Target, alkaline shock protein 23 from Chloroflexota (possibly a single domain of it): MTEQQARGRIEVAPAAIATIVSEAVQRCYGVVGTVPKNFASGLADMLSTDRKRGVELQVHNRHITIDVYVVVEYGTRIATVAESVKHVVKYQVEHALELPVDAVNVHVQALRVSDLD

Starting design, a 76-residue minibinder: GPSPLERAYLAFMLDLDSEKSGAKRRAFKRAARRAIRRARRLGRPQYILFAGMYFKVFMTGFFAVITEAEYLANQQ

This is the structural model for those sequences.
């Protein structure tokens, strides 16, 4: 017996939404990528995880809170990068779930210095 | 809510963003590049102190703010 995961958006949306958000966030200027929540603690090195997307979505009684964990390129304006990420995440989640987003929390877990000036 | 290390990251980045001359930003970049080169040569992360803050520096160019305890533990 094969069980297809063809469920309603709300019931199975967290993983699908997390992927969509992660991909959108990674396209934001100044964002190197998304990383696991515990990356900054030194417990998770950059080679330790294969699939942690760094997006946490919580929906409780029509309240949506999203946490996004990113690495930012050194030399960009952190406040501008964070604001862009907040807007992209809010748009993607509100569009996908048709519910308002109460908060988007952007967590800068690390910086990356490129080899170029 | 952000962790203490997360708050330290934000404060450090905002300080660099606000410094008009760019001197501190360039000094950090030079220190970081030296540490990255050492990390790549030695095949392991390096640890630096800059402006009162401790960083773990990865071969890929990634930086994480760490505690003084973690920094000291990796000086041996």
């Amino acid at each position: 017996m094969t069980e297809q995961q063809a469920r309603g958006r709300i019931e199975v949306a967290p993983a699908a939404i997390a992927t969509i958000v992660s991909e959108a966030v990674q396209r934001c200027y100044g964002v190197v990528g998304t990383v696991p929540k515990n990356f900054a603690s030194g417990l998770a090195d950059m080679l330790s995880t294969d699939r942690k997307r760094g997006v946490e979505l919580q929906v409780h009684n029509r309240h949506i809170t999203i946490d996004v964990y990113v690495v930012v390129e050194y030399g960009t304006r952190i406040a501008t990068v964070a604001e862009s990420v907040k807007h992209v995440v809010k748009y993607q989640v509100e569009h996908a779930l048709e519910l308002p987003v109460d908060a988007v929390n952007v967590h800068v877990q690390a910086l990356r210095v490129s080899d170029l000036d | 809510g952000p962790s203490p290390l997360e708050r330290a990251y934000l404060a450090f980045m905002l300080d660099l963003d606000s410094e008009k001359s760019g001197a501190k930003r360039r000094a950090f970049k030079r220190a970081a590049r030296r540490a990255i080169r050492r990390a790549r040569r030695l095949g392991r992360p390096q640890y630096i102190l800059f402006a009162g803050m401790y960083f773990k520096v990865f071969m890929t160019g990634f930086f994480a703010v760490i505690t003084e305890a973690e920094y000291l533990a990796n000086q041996q």

The site centres on the target's strand residues between His107 and Val113, followed by a loop carrying Asp115 and Asp117. It also takes in the target's helical Phe39 and Ala40 and its stretch from Tyr74 to Ala79. All structures and outcomes here are computed predictions, untested by experiment.

Each candidate is compared with its parent, the best design so far. Target residues are introduced with the word "target"; all others belong to the binder.

## Candidate 1

Q: Loop residue Thr60 only grazes target Met46 and Arg112. What does Thr60Ser do?

A: Computed binding is about the same, and the parent stays. Ser60 forms a hydrogen bond to target Asp45, but this brings no evident net gain.

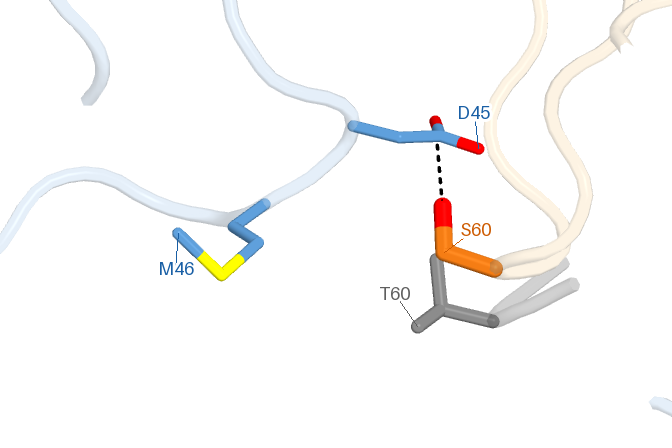
Thr60Ser near target Asp45 and Met46, with the old side chain gray, the new one orange and target residues blue. Dashes in these pictures mark polar contacts in a single prediction; the text goes by what most predictions agree on, which may be fewer bonds.

## Candidate 2

Q: Phe62, on strand 3, rests against target Val32, Phe39, Met46, Val71 and Arg112. How does Phe62Arg fare?

A: It is predicted to bind worse, and no reliable pose emerges. A positive charge probably suits neither the hydrophobic patch nor the neighbouring target Arg112.

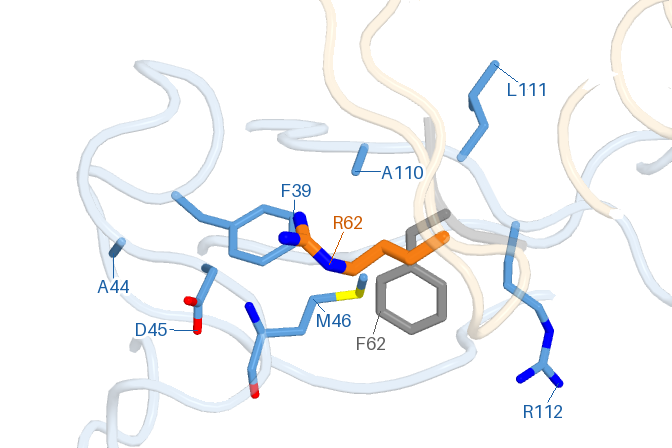
Phe62Arg laid onto the parent's pose, near target Phe39, Met46 and Arg112.

## Candidate 3

Q: Lys56, on strand 2, brushes target Gly42. What follows from Lys56Tyr?

A: Computed binding goes down, and the binder's placement becomes uncertain. The lysine's faint contact does not explain the loss.

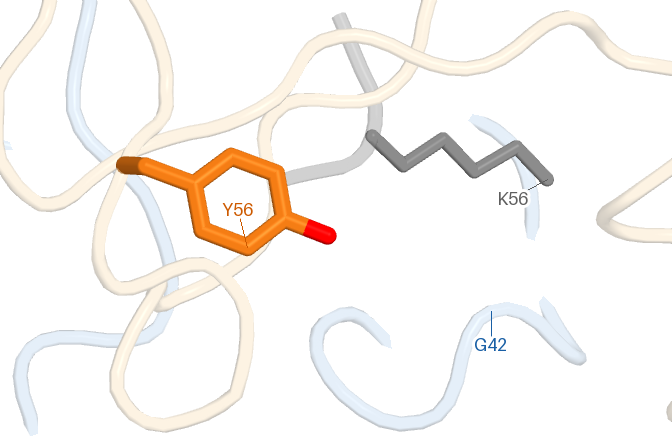
Lys56Tyr laid onto the parent's pose, beside target Gly42.

## Candidate 4

Q: Phe63, on strand 3, shares a backbone hydrogen bond with target Leu111 and leans on target Val113. What is the effect of Phe63Lys?

A: The candidate scores below the parent, without a dependable pose. A charged side chain is probably a poor partner for these nonpolar strand residues.

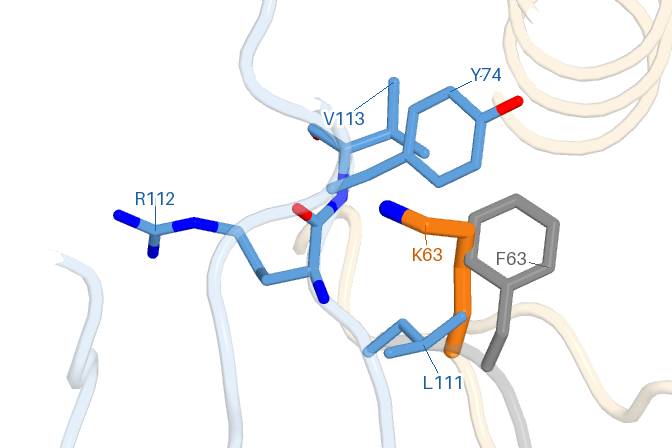
Phe63Lys laid onto the parent's pose, near target Tyr74, Leu111 and Val113.

## Candidate 5

Q: On helix 1, Tyr9 contacts target Gln109 and Ala110, while Asp17 hydrogen-bonds to target Arg77 and Ile78. On strand 3, Gly61 and Phe63 pair with the backbone of target Val113 and Leu111. What about Tyr9Gln + Asp17Gln + Gly61Ala + Phe63Arg?

A: It is predicted to bind worse and cannot be placed reliably. The charge at 63 recalls Phe63Lys, though any of the four mutations could contribute.

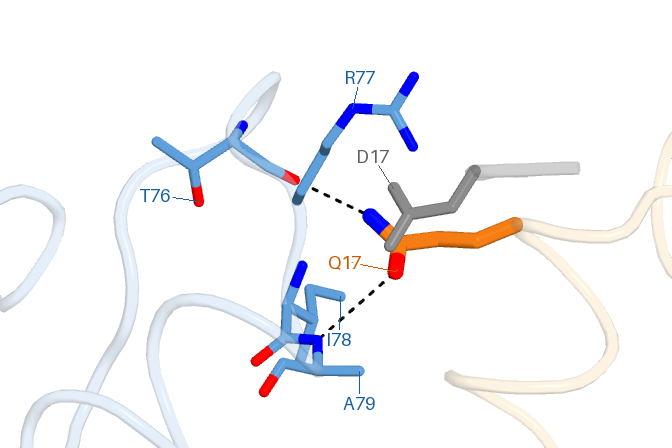
Asp17Gln with target Thr76, Arg77, Ile78 and Ala79.

## Candidate 6

Q: Phe63Trp changes the aromatic ring lying against target Val113. Which way does computed binding move?

A: It goes down, leaving the pose unresolved. Hydrophobic character alone seems insufficient here, and the larger ring may crowd the paired strands.

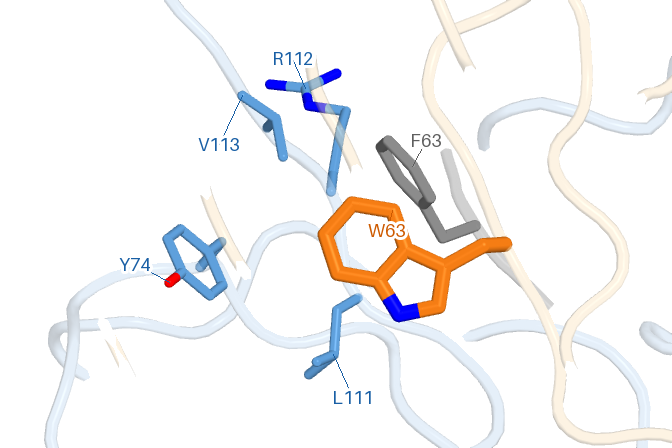
Phe63Trp with target Tyr74, Leu111 and Val113.

## Candidate 7

Q: Glu6, on helix 1, hydrogen-bonds to target His107, and Gly61 pairs with the backbone of target Val113. What does Glu6Lys + Gly61Pro do?

A: It scores below the parent, with no trustworthy pose. Proline lacks the amide hydrogen used in strand pairing, and lysine reverses the charge at 6. Either could be responsible.

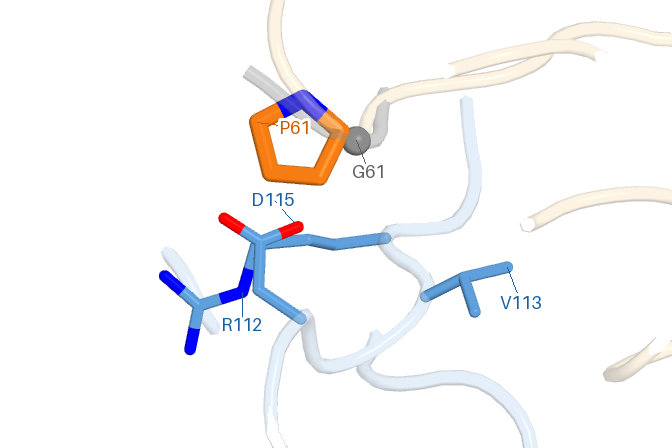
Gly61Pro with target Arg112, Val113 and Asp115.

## Candidate 8

Q: Phe62Asn puts a small, neutral amide where the ring meets target Phe39, Val71, Arg112 and their neighbours. How does it compare?

A: Computed binding falls, and the pose is uncertain. Asparagine likely gives up the ring's packing without supplying a strong interaction in return.

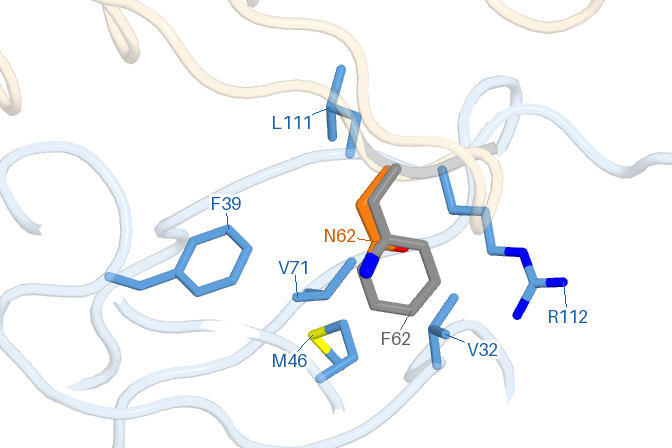
Phe62Asn with target Val32, Phe39, Met46, Val71 and Arg112.

## Candidate 9

Q: Met13, on helix 1, contacts target Ile78 and Leu111, and Asp17 bonds to target Arg77 and Ile78. Phe58, on strand 2, meets target Met46, while Phe62 covers the patch beside target Arg112. What comes of Met13Ala + Asp17Gln + Phe58Met + Phe62Asp?

A: It scores about level with the parent and is not kept. Ala13 and Gln17 make reduced contact, Met58 reaches target Phe39, and Asp62 forms a salt bridge with target Arg112. That bridge, unavailable to arginine or asparagine, may offset the losses.

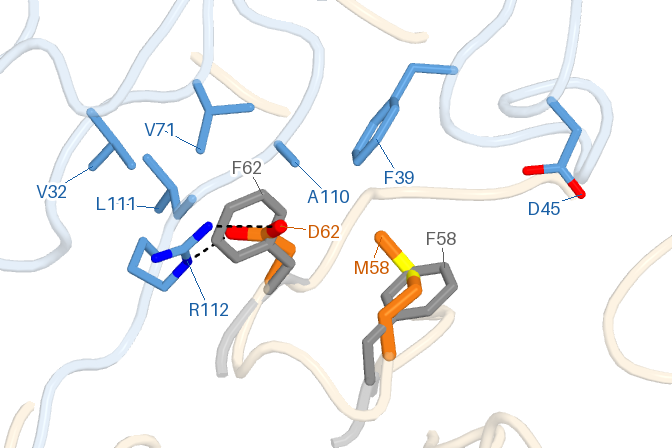
Phe62Asp and Phe58Met with target Phe39, Val71 and Arg112.

## Candidate 10

Q: Phe58Tyr adds a hydroxyl to the ring that touches target Met46. What happens?

A: The candidate is predicted to bind worse, with no clear placement. Burying the hydroxyl without a partner could be costly, but the contacts do not establish a cause.

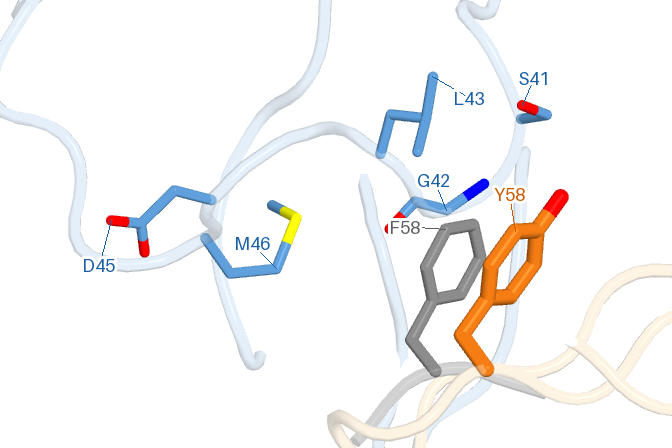
Phe58Tyr with target Ser41, Leu43, Asp45 and Met46.

## Candidate 11

Q: Phe63 pairs with the backbone of target Leu111 and sets its ring against target Val113. What is the effect of Phe63Val?

A: Computed binding goes up sharply, and this becomes the parent. Val63 keeps both interactions. Elsewhere, Ala32 meets target Val113, Arg37 forms a salt bridge with target Asp115, and Lys56 bonds to the backbone of target Ala40, although Phe58 leaves target Met46. Valine is compact and favors strands, so it may let the binder seat better than phenylalanine, tryptophan or lysine does.

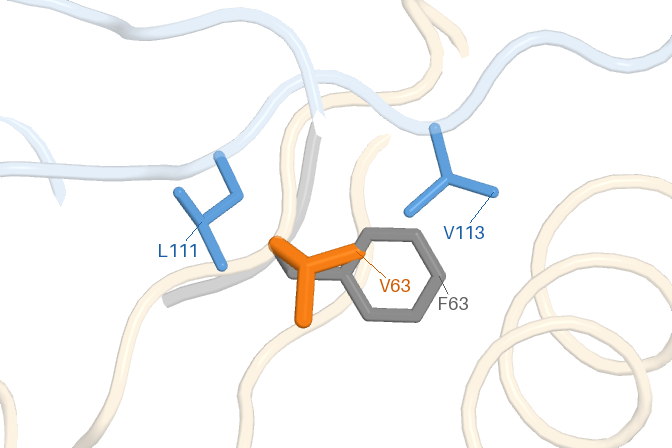
Phe63Val with target Leu111 and Val113.

## Candidate 12

Q: Phe62 now contacts target Val32, Phe39, Val71 and Arg112, while Val65, further along strand 3, has no stable partner on the target. How does Phe62Asp + Val65Pro fare?

A: It is predicted to bind better, and both mutations carry forward. Asp62 touches target Val71 and forms a salt bridge with target Arg112. Pro65 grazes target Gln109, and Val63 loses its packing against target Val113. The charge pair is a plausible source of the gain, but its effect cannot be separated from the proline's.

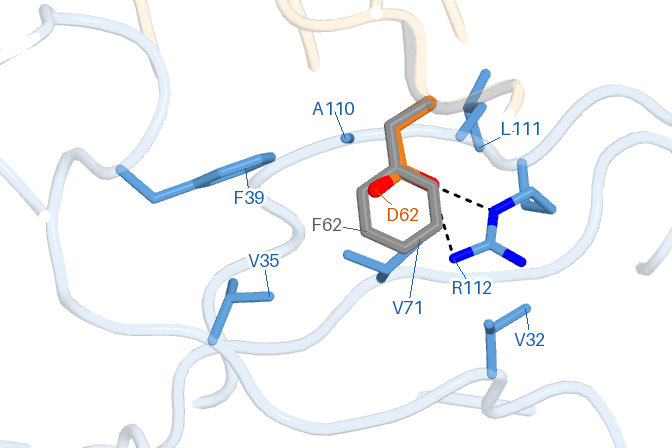
Phe62Asp with target Phe39, Val71 and Arg112.

## Candidate 13

Q: Arg33, on helix 2, bonds to the backbone of target Ser114, lies against target Asp115 and pairs its charge with target Asp117. What does Arg33Lys do?

A: Computed binding is essentially unchanged, so the parent stays. Lys33 retains the salt bridge and touches target Leu116, suggesting that either positive residue can serve beside this acidic loop.

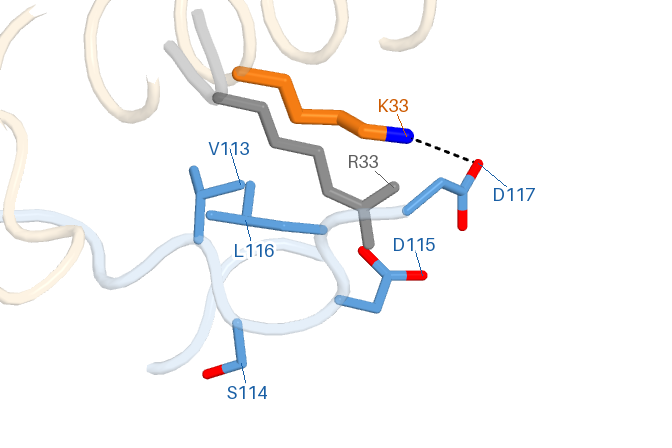
Arg33Lys with target Ser114, Asp115, Leu116 and Asp117.

## Candidate 14

Q: Lys56 hydrogen-bonds to the backbone of target Ala40, and Pro65 lightly touches target Gln109. What follows from Lys56Phe + Pro65Tyr?

A: The candidate scores far below the parent. Both rings make only marginal contact, the hydrogen bond disappears, and Asp62 loses target Val71. The result echoes Lys56Tyr, although replacing the proline may also matter.

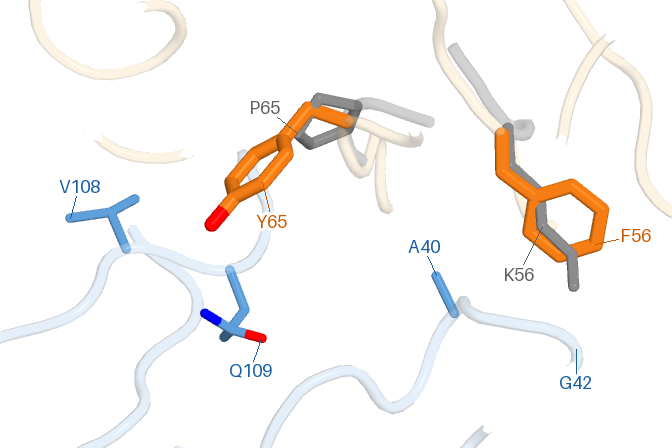
Lys56Phe and Pro65Tyr with target Ala40, Gly42, Val108 and Gln109.

## Candidate 15

Q: Tyr9 touches target Ala110 and bonds to the backbone of target Leu111, while Met13 sits among target Ile78, Val108 and Leu111. Arg33 engages the target's acidic loop, and Thr60's backbone bonds to target Arg112. What about Tyr9Phe + Met13Leu + Arg33Lys + Thr60Asn?

A: It scores above the parent and replaces it. Phe9 gives up the hydrogen bond but lies against target Val108 and Ala110. Leu13 and Asn60 preserve their predecessors' contacts, and Lys33 only skims the loop. Phe28 gains target Leu111, while Leu16 loses target Tyr74 and Asp62 loses target Val71. A better hydrophobic fit along helix 1 is plausible, though no single mutation can be credited.

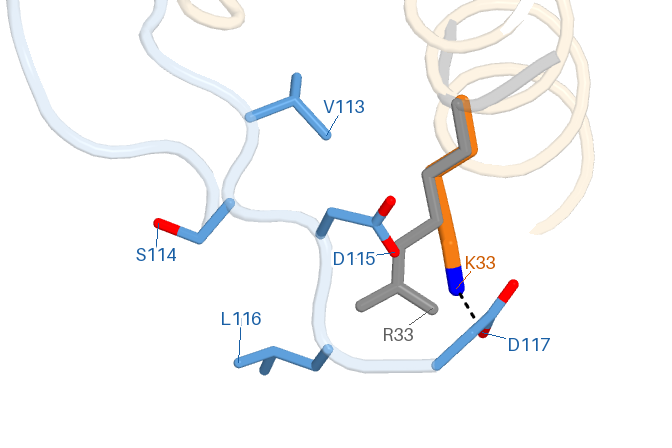
Arg33Lys with target Val113 through Asp117.

## Candidate 16

Q: Lys56 bonds to target Ala40, and Asn60's backbone to target Arg112. Ala64, on strand 3, rests on target Phe39, and Glu70, on helix 3, brushes target Ser41. How does Lys56Trp + Asn60Tyr + Ala64Met + Glu70Ser compare?

A: It is predicted to bind far worse. The binder shifts, both hydrogen bonds vanish, and Phe58 parts from target Phe39 and Ala40. Met64 meets target Ala40 and Ala110, while Trp56 and Ser70 hold no lasting contact. The added bulk may push the binder out of position.

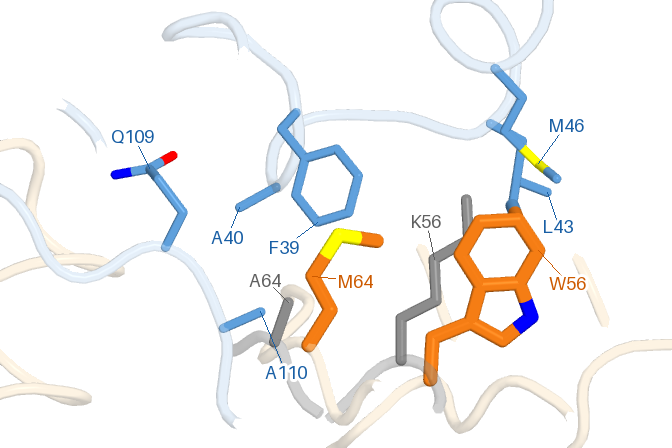
Ala64Met and Lys56Trp with target Phe39, Ala40 and Ala110.

## Candidate 17

Q: Asp17 bonds to the backbone of target Ile78, Asp62 bridges to target Arg112, Val63 pairs with target Leu111, and Glu70 grazes target Ser41. What does Asp17Ile + Asp62Glu + Val63Phe + Glu70His do?

A: Computed binding goes down. Glu62 keeps the salt bridge, Phe63 keeps the strand pairing, and His70 remains peripheral, but Ile17 loses the hydrogen bond. Given candidate 11, restoring phenylalanine at 63 is a likely contributor, perhaps along with the loss at 17.

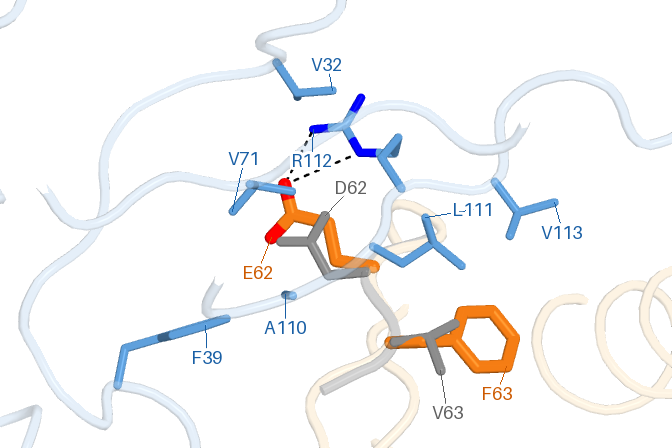
Asp62Glu and Val63Phe with target Val71, Leu111, Arg112 and Val113.

## Candidate 18

Q: Lys33 skims the target's acidic loop, and Phe58 contacts target Phe39 and Ala40. Loop residue Ile66 just reaches target Ala40, while Leu72, on helix 3, has no regular target contact. What comes of Lys33Arg + Phe58Met + Ile66Val + Leu72Glu?

A: Predicted binding stays about the same, and the parent is retained. Arg33 regains hydrogen bonds to the loop and the salt bridge with target Asp117. Met58 keeps only target Phe39, which Ala64 loses, and neither Val66 nor Glu72 engages the target. The gains and losses may cancel, or each may matter little.

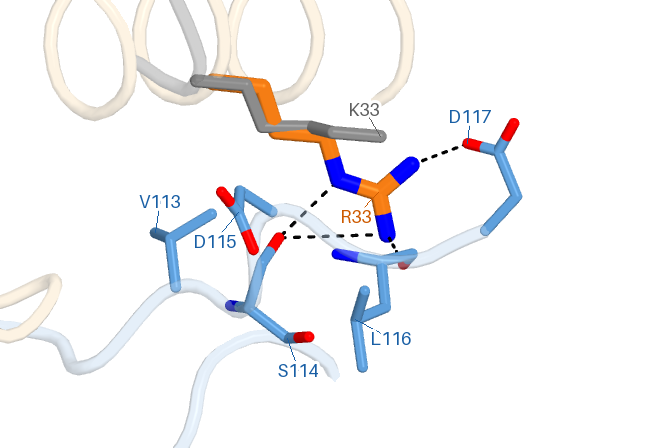
Lys33Arg with target Ser114, Asp115, Leu116 and Asp117.

## The resulting design

The best design is candidate 15, which carries Tyr9Phe + Met13Leu + Arg33Lys + Thr60Asn + Phe62Asp + Phe63Val + Val65Pro. It is predicted to bind far better than the start, and its interface is modelled with confidence.

Final sequence: GPSPLERAFLAFLLDLDSEKSGAKRRAFKRAAKRAIRRARRLGRPQYILFAGMYFKVFMNGDVAPITEAEYLANQQ

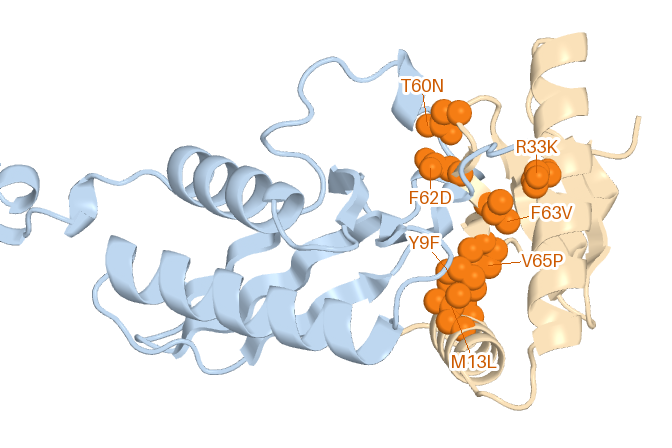
The final complex, with the target pale blue, the binder pale orange and side chains that differ from the start as orange spheres.

## What this target wants

The predictions favor a binder strand that pairs with target Val113 and Leu111 through Gly61 and Val63. Compact valine at 63 gives the only gain traced to a single mutation, and it is a large one. At 62, aspartate facing target Arg112 is favored, at least together with Pro65.

Around that strand, the preferred design sets hydrophobic Phe9, Leu13, Phe28 and Ile36 against the surface formed by target Tyr74, Ile78, Val108, Leu111 and Val113, while Phe58 and small Ala64 cover target Phe39. Its polar links join Lys56 to target Ala40, Asp17 to target Ile78, Glu6 to target His107 and Arg40 to target Asp115. Position 33 accepts lysine or arginine, and position 60 accepts small polar residues.

The predictions disfavor lysine or aromatic rings at 63, arginine or asparagine at 62, and tyrosine at 56 or 58. Other aromatics at 56, replacements for Gly61 and a larger residue at 64 also look best avoided, although that evidence comes only from combined mutations.